The target was large ribosomal subunit protein uL18: MNKLSSNSGRIQRKRRVRAKISGTASRPRLAVFKSLKSIYAQVIDDTIGKTLASAKLSDLKKASNTVDGAKQVGKLIAEKCIALKIVSVTYDRAGYRYHGKVKALAEGAREGGLQF

The starting binder was a 125-residue nanobody (VHH): QVQLQESGGGLVQAGGSLRLSCAASGRTSSIFLTGWYRQAPGKEREFVATIFSLGLAYYADSVKGRFTISRDNAKNTVYLQMNSLKPEDTAVYYCAALVRATLSSIYDPRFYNYWGQGTQVTVSS

Structure prediction before any mutation:
């Protein structure tokens, strides 16, 4: 498989999703970012361009870049949001398919108390 | 059903330290977070610190930098290390557990499902 073709398709999907999804103070955007070595999430108020919370694998003890690690990152970002009185978000999967680590992160965030 | 038991309170001189323990028993796997509240005579119960199941911790401004909350999952026990104690820290300290995520603040005692009996901390001047 051509990695350049796969990444190009993701970039096009990301642009389409961002055109339709914008976060606010009361319902910020939960954005997922994935690389070869890690997965992380940010919760963003797009009306002021501010990242309200973030979570990454290195914030967790003994977490690896796996489906289980992604689920823990999801739970962690949710816990940070709840401490900030944020319970409702809009999920921005950044052009990734709802599958694997991206799905696991969303599931972890819902288990941690976020609604989307 | 969850049961919580505090221990470690007592009398200590200003500037001293105490370590409180909150041992949980029963259906402990359902606990979402565990926290400490305190109530001084004539005052309402106030938030001190809380810890999530993944170890993320939050503190009241009045205790930040002096108190540390931690957990030992093998023992189902949450600790509150209290350093640099002041007479204003004198209160009954309560352990509390929340077994579900809610739409309300983790700082609101009305949403905690289970409470311990309390342990007295007295800080002499």
């Amino acid at each position: 498989m051509n990695k350049l073709s796969s990444n190009s398709g993701r970039i096009q999907r990301k642009r389409r999703v961002r055109a339709k999804i914008s976060g606010t103070a009361s319902r910020p955007r939960l954005a997922v970012f994935k690389s070869l070595k890690s997965i992380y999430a940010q919760v963003i108020d797009d009306t002021i361009g501010k990242t309200l919370a973030s979570a990454k694998l290195s914030d967790l003890k003994k977490a690896s870049n796996t489906v289980d690690g992604a689920k823990q990152v999801g739970k962690l970002i949710a816990e940070k949001c709840i401490a900030l009185k944020i319970v409702s978000v809009t999920y921005d999967r950044a052009g990734y398919r709802y599958h694997g680590k991206v799905k696991a992160l969303a599931e972890g965030a819902r288990e941690g108390g976020l609604q989307f | 059903q969850v049961q919580l038991q505090e221990s470690g309170g007592g009398l200590v001189q200003a500037g001293g330290s105490l370590r409180l323990s909150c041992a949980a028993s029963g259906r402990t796997s359902s606990i979402f977070l565990t926290g400490w509240y305190r109530q001084a005579p004539g005052k309402e119960r106030e938030f001190v610190a809380t810890i999530f199941s993944l170890g993320l911790a939050y503190y009241a401004d009045s205790v930040k930098g002096r108190f540390t909350i931690s957990r030992d999952n093998a023992k189902n026990t949450v600790y509150l290390q209290m350093n640099s104690l002041k007479p204003e820290d004198t209160a009954v300290y309560y352990c509390a557990a929340l077994v579900r995520a809610t739409l309300s603040s983790i700082y609101d005692p009305r949403f905690y499902n289970y409470w311990g009996q309390g342990t007295q901390v007295t800080v002499s001047s």

The site on uL18 comprised the helical residues Q72, K75, L76, E79, K80, I82, A83, E111 and G112 and the loop residues S26, L60, K85, V87, G113 and Q115. Numbering runs sequentially along each chain and follows no antibody scheme. Every structure and binding outcome here was predicted by computation, with nothing measured experimentally. Each round was compared with the baseline, meaning the best design up to that point.

Round 1 made A101S in CDR3, and it came out behind in the prediction. The mutation added a hydroxyl to a small nonpolar side chain. Neither the starting design nor the variant could be placed reliably on the target, so no contact explained the difference.

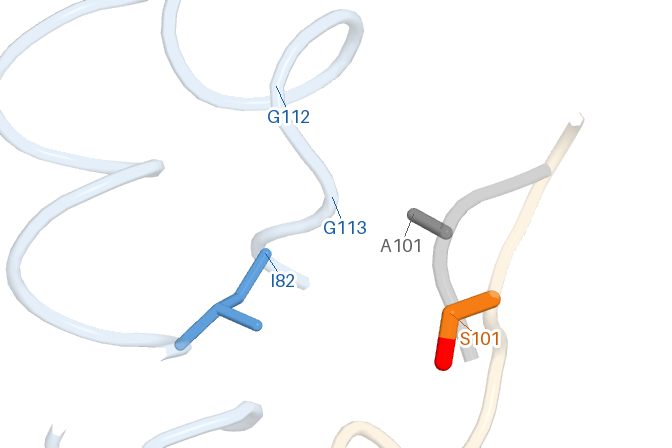
Binder mutation A101S is shown with target I82, G112 and G113, with the old side chain in gray, the new one in orange and target residues in blue. These views use one predicted model apiece and draw its polar contacts as dashes; the text follows the consensus of the predictions, so the two can differ.

In round 2, F52N+Y58T was predicted to impair binding. Both mutations traded an aromatic ring in CDR2 for a small polar group. Losing that packing surface may have mattered, but the binding mode was uncertain before and after, and the two effects could not be separated.

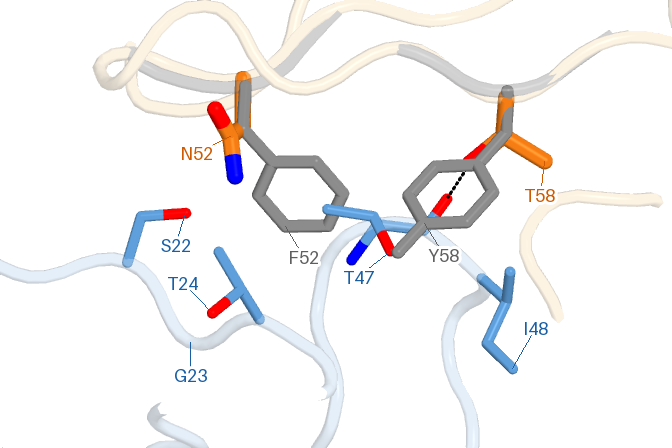
F52N+Y58T is shown with target S22, G23, T24, T47 and I48, with the old binder superimposed on the new pose.

Round 3 tried S53V, which was predicted to be deleterious. A branched hydrocarbon replaced a small hydrogen-bonding side chain in CDR2. With no dependable model of either complex, the cause remained open.

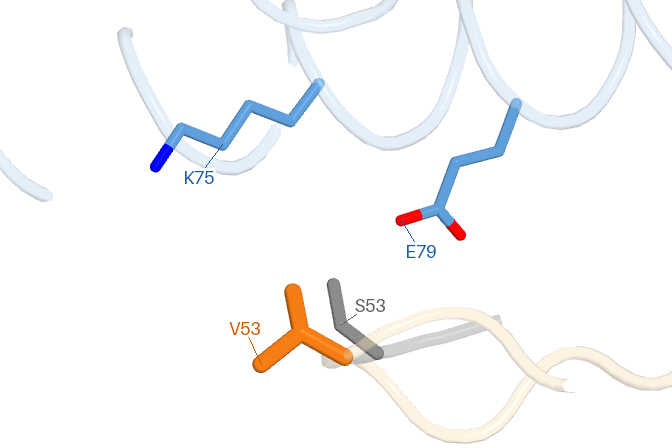
S53V is shown with target K75 and E79.

L54D, in round 4, came out behind in the prediction, leaving the starting design as the baseline. It put a negative charge in place of a hydrophobic CDR2 side chain. Aspartate is generally costly to bury, but the binder still had no settled position against which to check that idea.

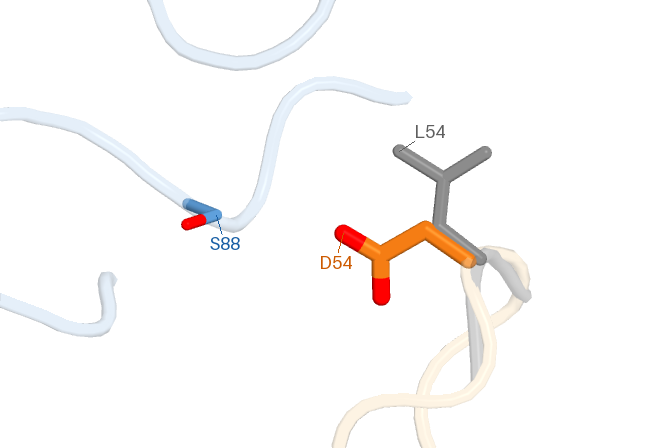
L54D is shown with target S88, with the old binder overlaid on the new pose.

Round 5 introduced F32Y+L103R, and the pair was predicted to improve binding. For the first time, the nanobody took up a well-defined position. In CDR1, Y32 rested against target G112 and hydrogen-bonded to its backbone. In CDR3, R103 lay against target V87 and Q115 and hydrogen-bonded to Q115. Both new side chains combined a packing surface with a polar tip, which may have helped orient the binder, though neither was tested alone. Both were carried into the new baseline.

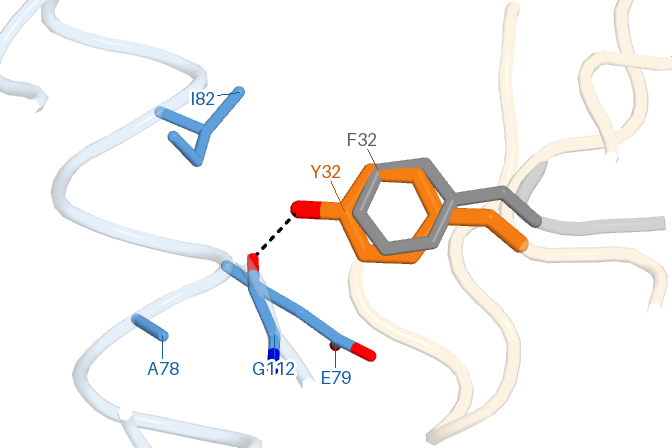
F32Y is shown with target A78, E79, I82 and G112.

In round 6, S53T was predicted to be neutral. Binder S53 had hydrogen-bonded to target E79, whereas T53 only grazed it. That hydrogen bond apparently contributed little in this setting, and the baseline kept serine.

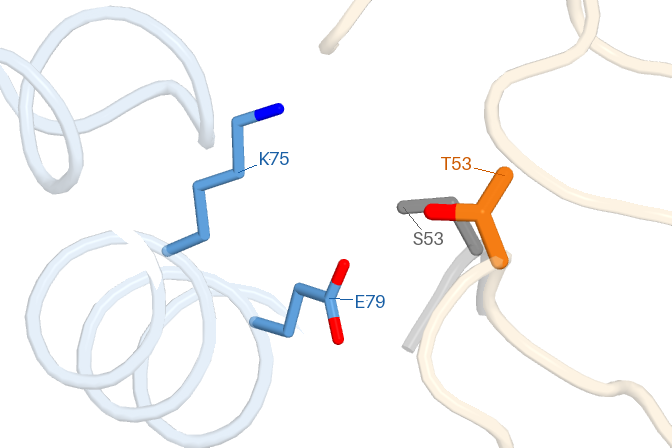
S53T is shown with target K75 and E79.

R103I, in round 7, came out about level in the prediction. The arginine's packing against target V87 and Q115 and its hydrogen bond to Q115 gave way to faint contact between the isoleucine and target I82 and V87. The arginine contacts therefore seemed dispensable, although R103 stayed in the baseline.

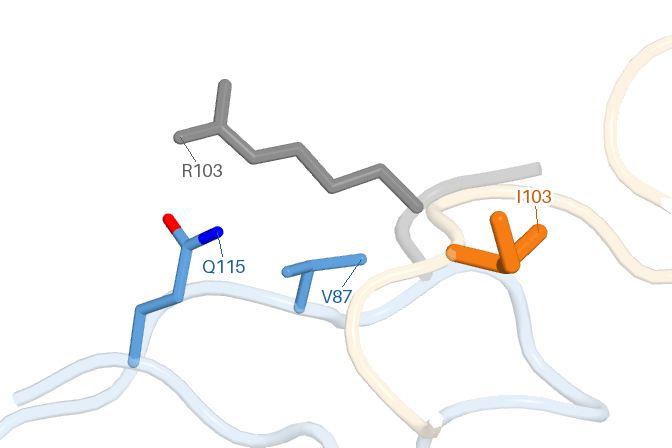
R103I is shown with target V87 and Q115.

Round 8 made Y32L, which came out far ahead in the prediction. L32 still sat against target G112 but gave up the tyrosine's hydrogen bond. Elsewhere, binder F52 gained packing against target I82, and the backbones of binder S53 and L54 formed hydrogen bonds to target E79. Binder L56 lost contact with target L76, and binder Y107 lost its hydrogen bond to the target A83 backbone. The smaller leucine plausibly fitted better against the glycine and let CDR2 settle onto the helix. This variant became the baseline.

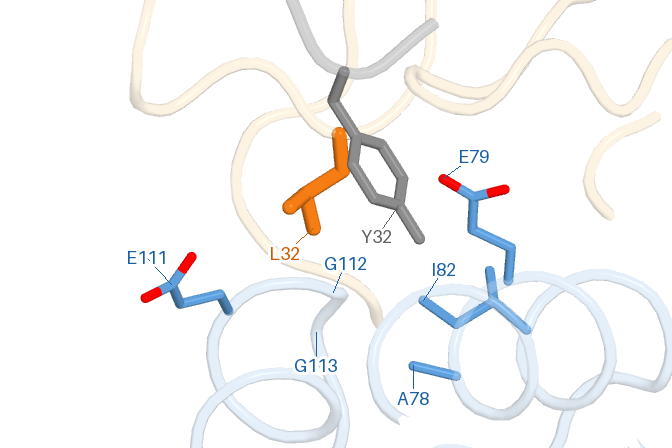
Y32L is shown with target A78, E79, I82, E111, G112 and G113.

In round 9, S53V+S104R was predicted to be beneficial. V53 lost the serine's side-chain hydrogen bonds to target K75 and E79 but kept the backbone bond to E79. In CDR3, R104 only brushed target K85, as S104 had. These contacts did not explain the gain, and neither mutation could take the credit. S53V alone had come out behind in round 3, so either its partner or the changed background presumably mattered. Both mutations were carried forward.

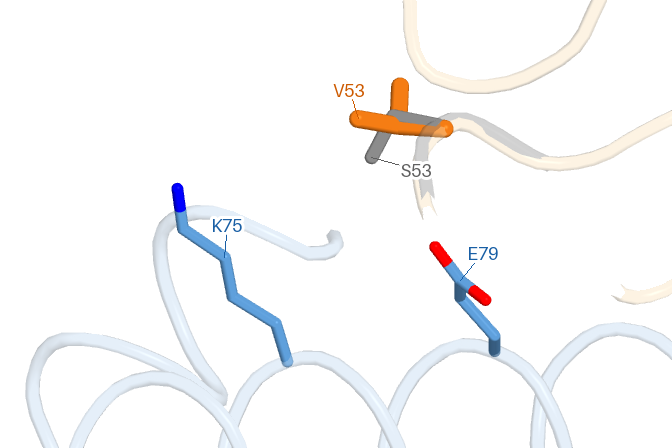
S53V is shown alongside target K75 and E79.

Round 10 tested I106G, and it was predicted to impair binding severely. In the baseline, I106 of CDR3 nestled against target I82 and A83. With glycine there, the nanobody could no longer be placed with confidence. Since this mutation came alone, it suggested that the isoleucine was a hydrophobic anchor, although glycine may also have loosened the loop.

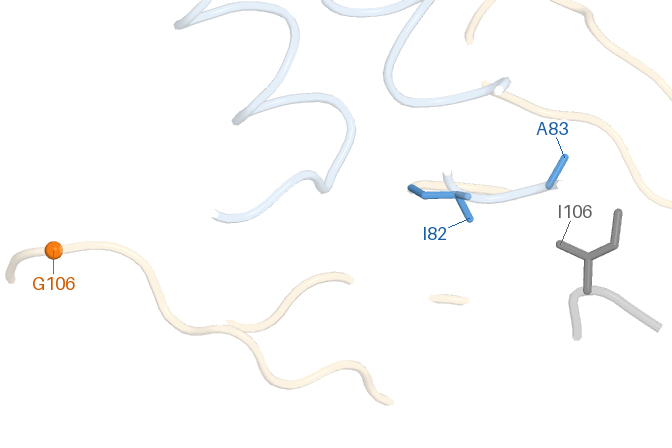
I106G is shown with target I82 and A83, with the variant superimposed on the earlier design's pose.

L32D+I106F, in round 11, fell far behind in the prediction. Binder L32 had covered target G112, and binder I106 had covered target I82 and A83, but the variant had no reliable binding mode. A charge at a packing position could have been responsible, as could a rigid ring in a space that suited isoleucine.

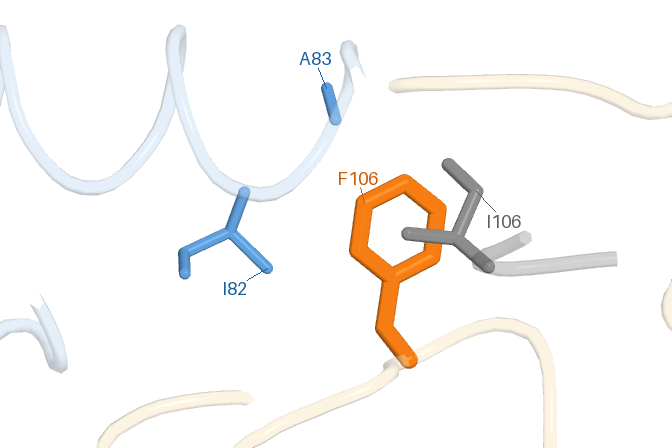
I106F is shown with target I82 and A83.

Round 12 brought L32S+S105Q, predicted to be strongly deleterious. The complex became too uncertain to read contacts from. In the baseline, binder L32 had pressed against target G112, while binder S105 had only skimmed target K85. That made the loss of leucine's nonpolar bulk the likelier cause, though the paired mutations could not establish it.

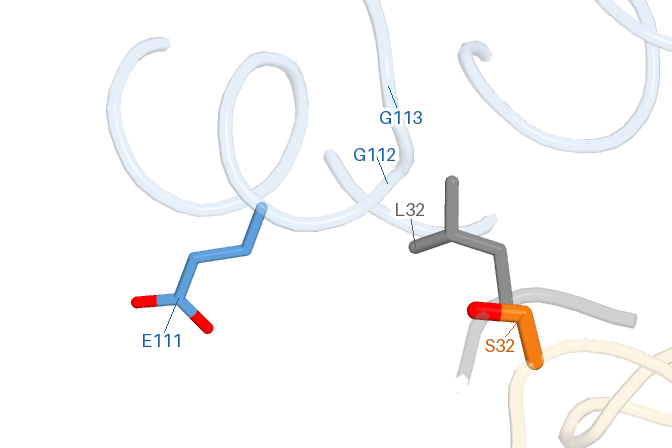
L32S is shown with target E111, G112 and G113.

In round 13, V53N left predicted binding essentially unchanged. N53 made the same backbone hydrogen bond to target E79 as V53. A main-chain contact can survive a switch from a nonpolar to a polar side chain, which probably explained the tolerance here. The baseline retained valine.

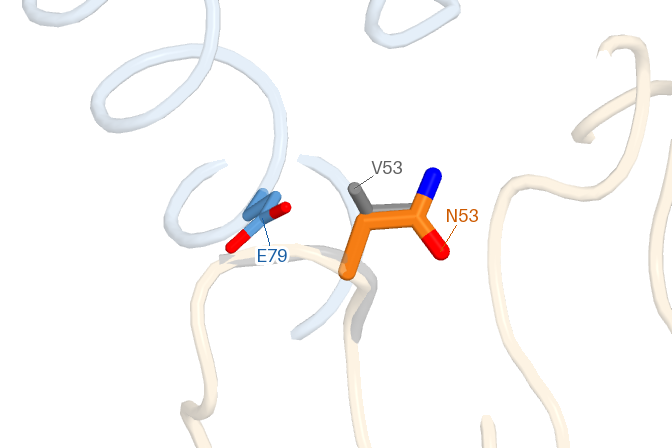
V53N is shown with target E79.

Round 14 tried F52R+L56F, which came out far behind in the prediction. Binder F52 had lain across target E79, I82 and A83, and binder L56 against target E79 and K80, whereas the variant found no convincing position. Arginine could in principle pair with the glutamate, but it was probably a poor substitute for a ring over the nonpolar residues. The bulkier F56 may also have crowded the helix.

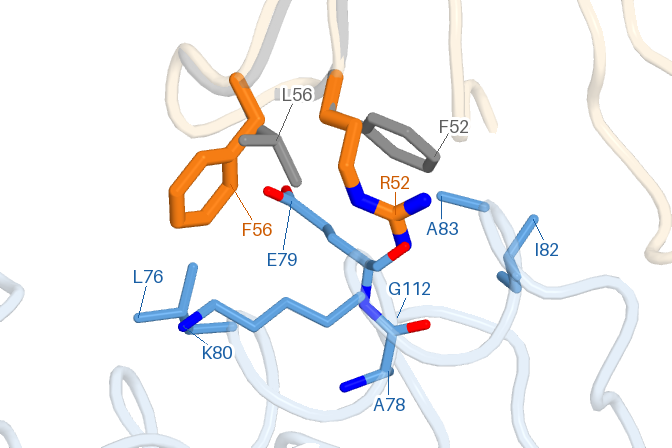
F52R+L56F is shown with target L76, E79, K80, I82 and A83, with the variant overlaid on the earlier design's pose.

F111H, in round 15, was predicted to be neutral and was not kept. F111 in CDR3 had leaned on target I82, while H111 made no consistent target contact. Binder L56 also shifted from target E79 and K80 to L76. The ring at position 111 thus appeared optional, perhaps because other binder residues also covered target I82.

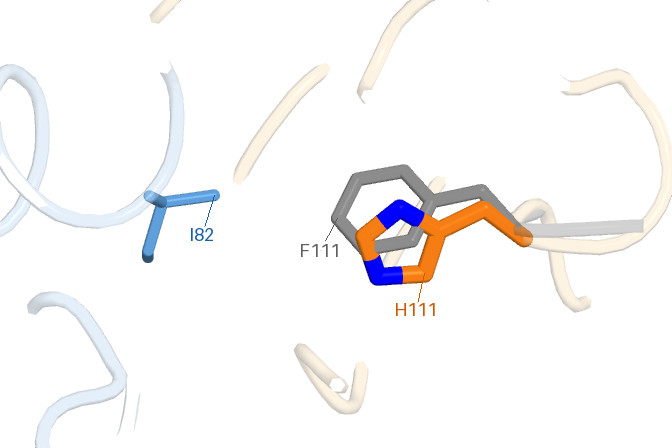
F111H is shown with target I82.

In round 16, L56D+S105D was predicted to impair binding. Where S105 had hardly reached target K85, D105 packed against it and formed a salt bridge. However, D56 replaced the leucine's packing against target E79 and K80 with a negative charge close to E79, and binder Y58 lost contact with target A83. Repulsion and lost packing seemed to outweigh whatever the salt bridge offered, and the baseline stood.

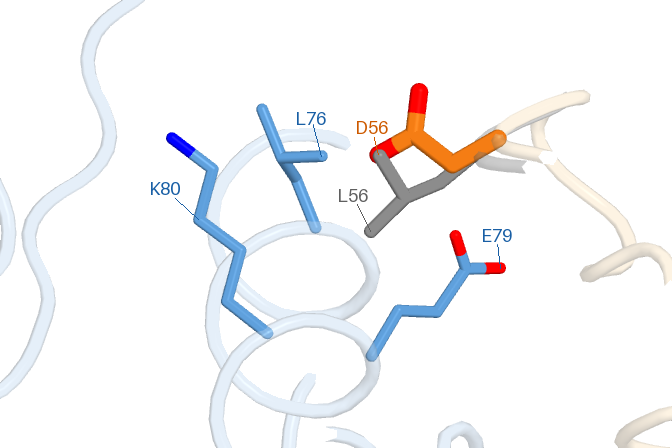
L56D is shown with target L76, E79 and K80.

Round 17 made F52H+I106W, and the prediction put it far behind. Binder F52 and I106 had both contacted target I82 and A83, and replacing them left no trustworthy arrangement of the complex. Histidine may have been too polar for that patch, or tryptophan too large, but the round did not distinguish the two.

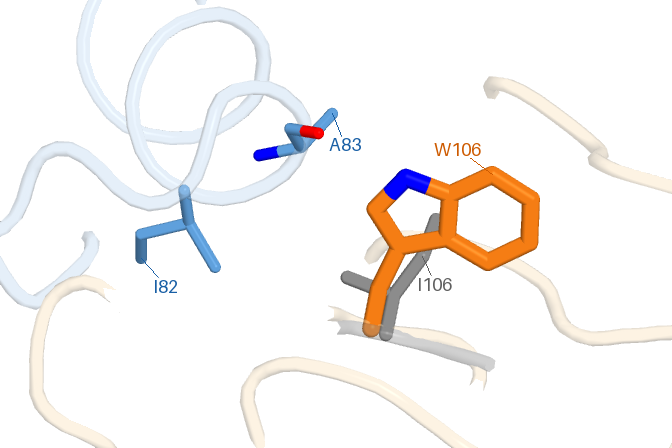
I106W is shown with target I82 and A83, with the variant superimposed on the earlier design's pose.

The best design overall was the round 9 variant, which carried F32L+S53V+L103R+S104R relative to the start: QVQLQESGGGLVQAGGSLRLSCAASGRTSSILLTGWYRQAPGKEREFVATIFVLGLAYYADSVKGRFTISRDNAKNTVYLQMNSLKPEDTAVYYCAALVRATRRSIYDPRFYNYWGQGTQVTVSS

It came out far ahead of the starting design in the prediction, and its interface was modelled with confidence.

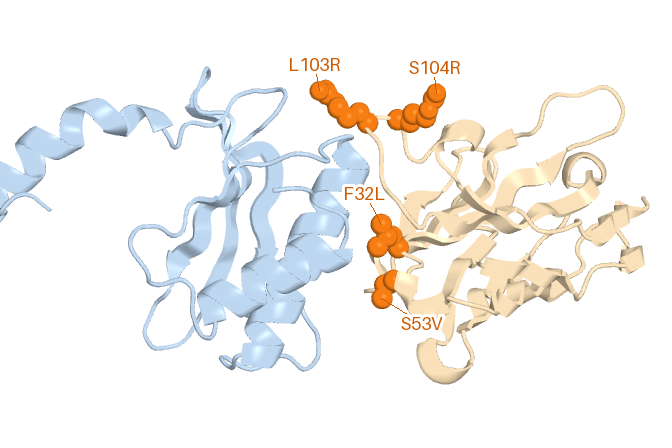
The whole final complex is shown with the target in pale blue, the binder in pale orange and the side chains that differ from the start as orange spheres.

Taken together, the predictions favored a binder that covered target I82 and A83 with well-fitted hydrophobic side chains. Binder F52 and I106 formed the center of that patch, flanked by Y58 on target A83 and the small A101 on target I82 and V87. The evidence was most direct for I106, since positions 52 and 58 changed only in paired mutations. At binder position 32, facing target G112, leucine was strongly preferred to tyrosine.

Around target E79, the favored arrangement used backbone hydrogen bonds from binder positions 53 and 54, with binder L54 lying against target K75, L76 and E79 and binder L56 against target E79 and K80. Once the interface was defined, binder positions 53, 103 and 111 tolerated the substitutions tried there.

The predictions argued against glycine at binder position 106, aspartate at 54 and serine at 101, the latter two tested only in the starting design. With the caveat that these came in pairs, they also disfavored large aromatics at 106, polar or charged replacements at 52, aspartate or serine at 32, and aspartate or phenylalanine at 56. In these models, uL18 was best matched by an aromatic ring at binder position 52, medium-sized aliphatic side chains at 32, 54, 56 and 106, and no added negative charge beside target E79.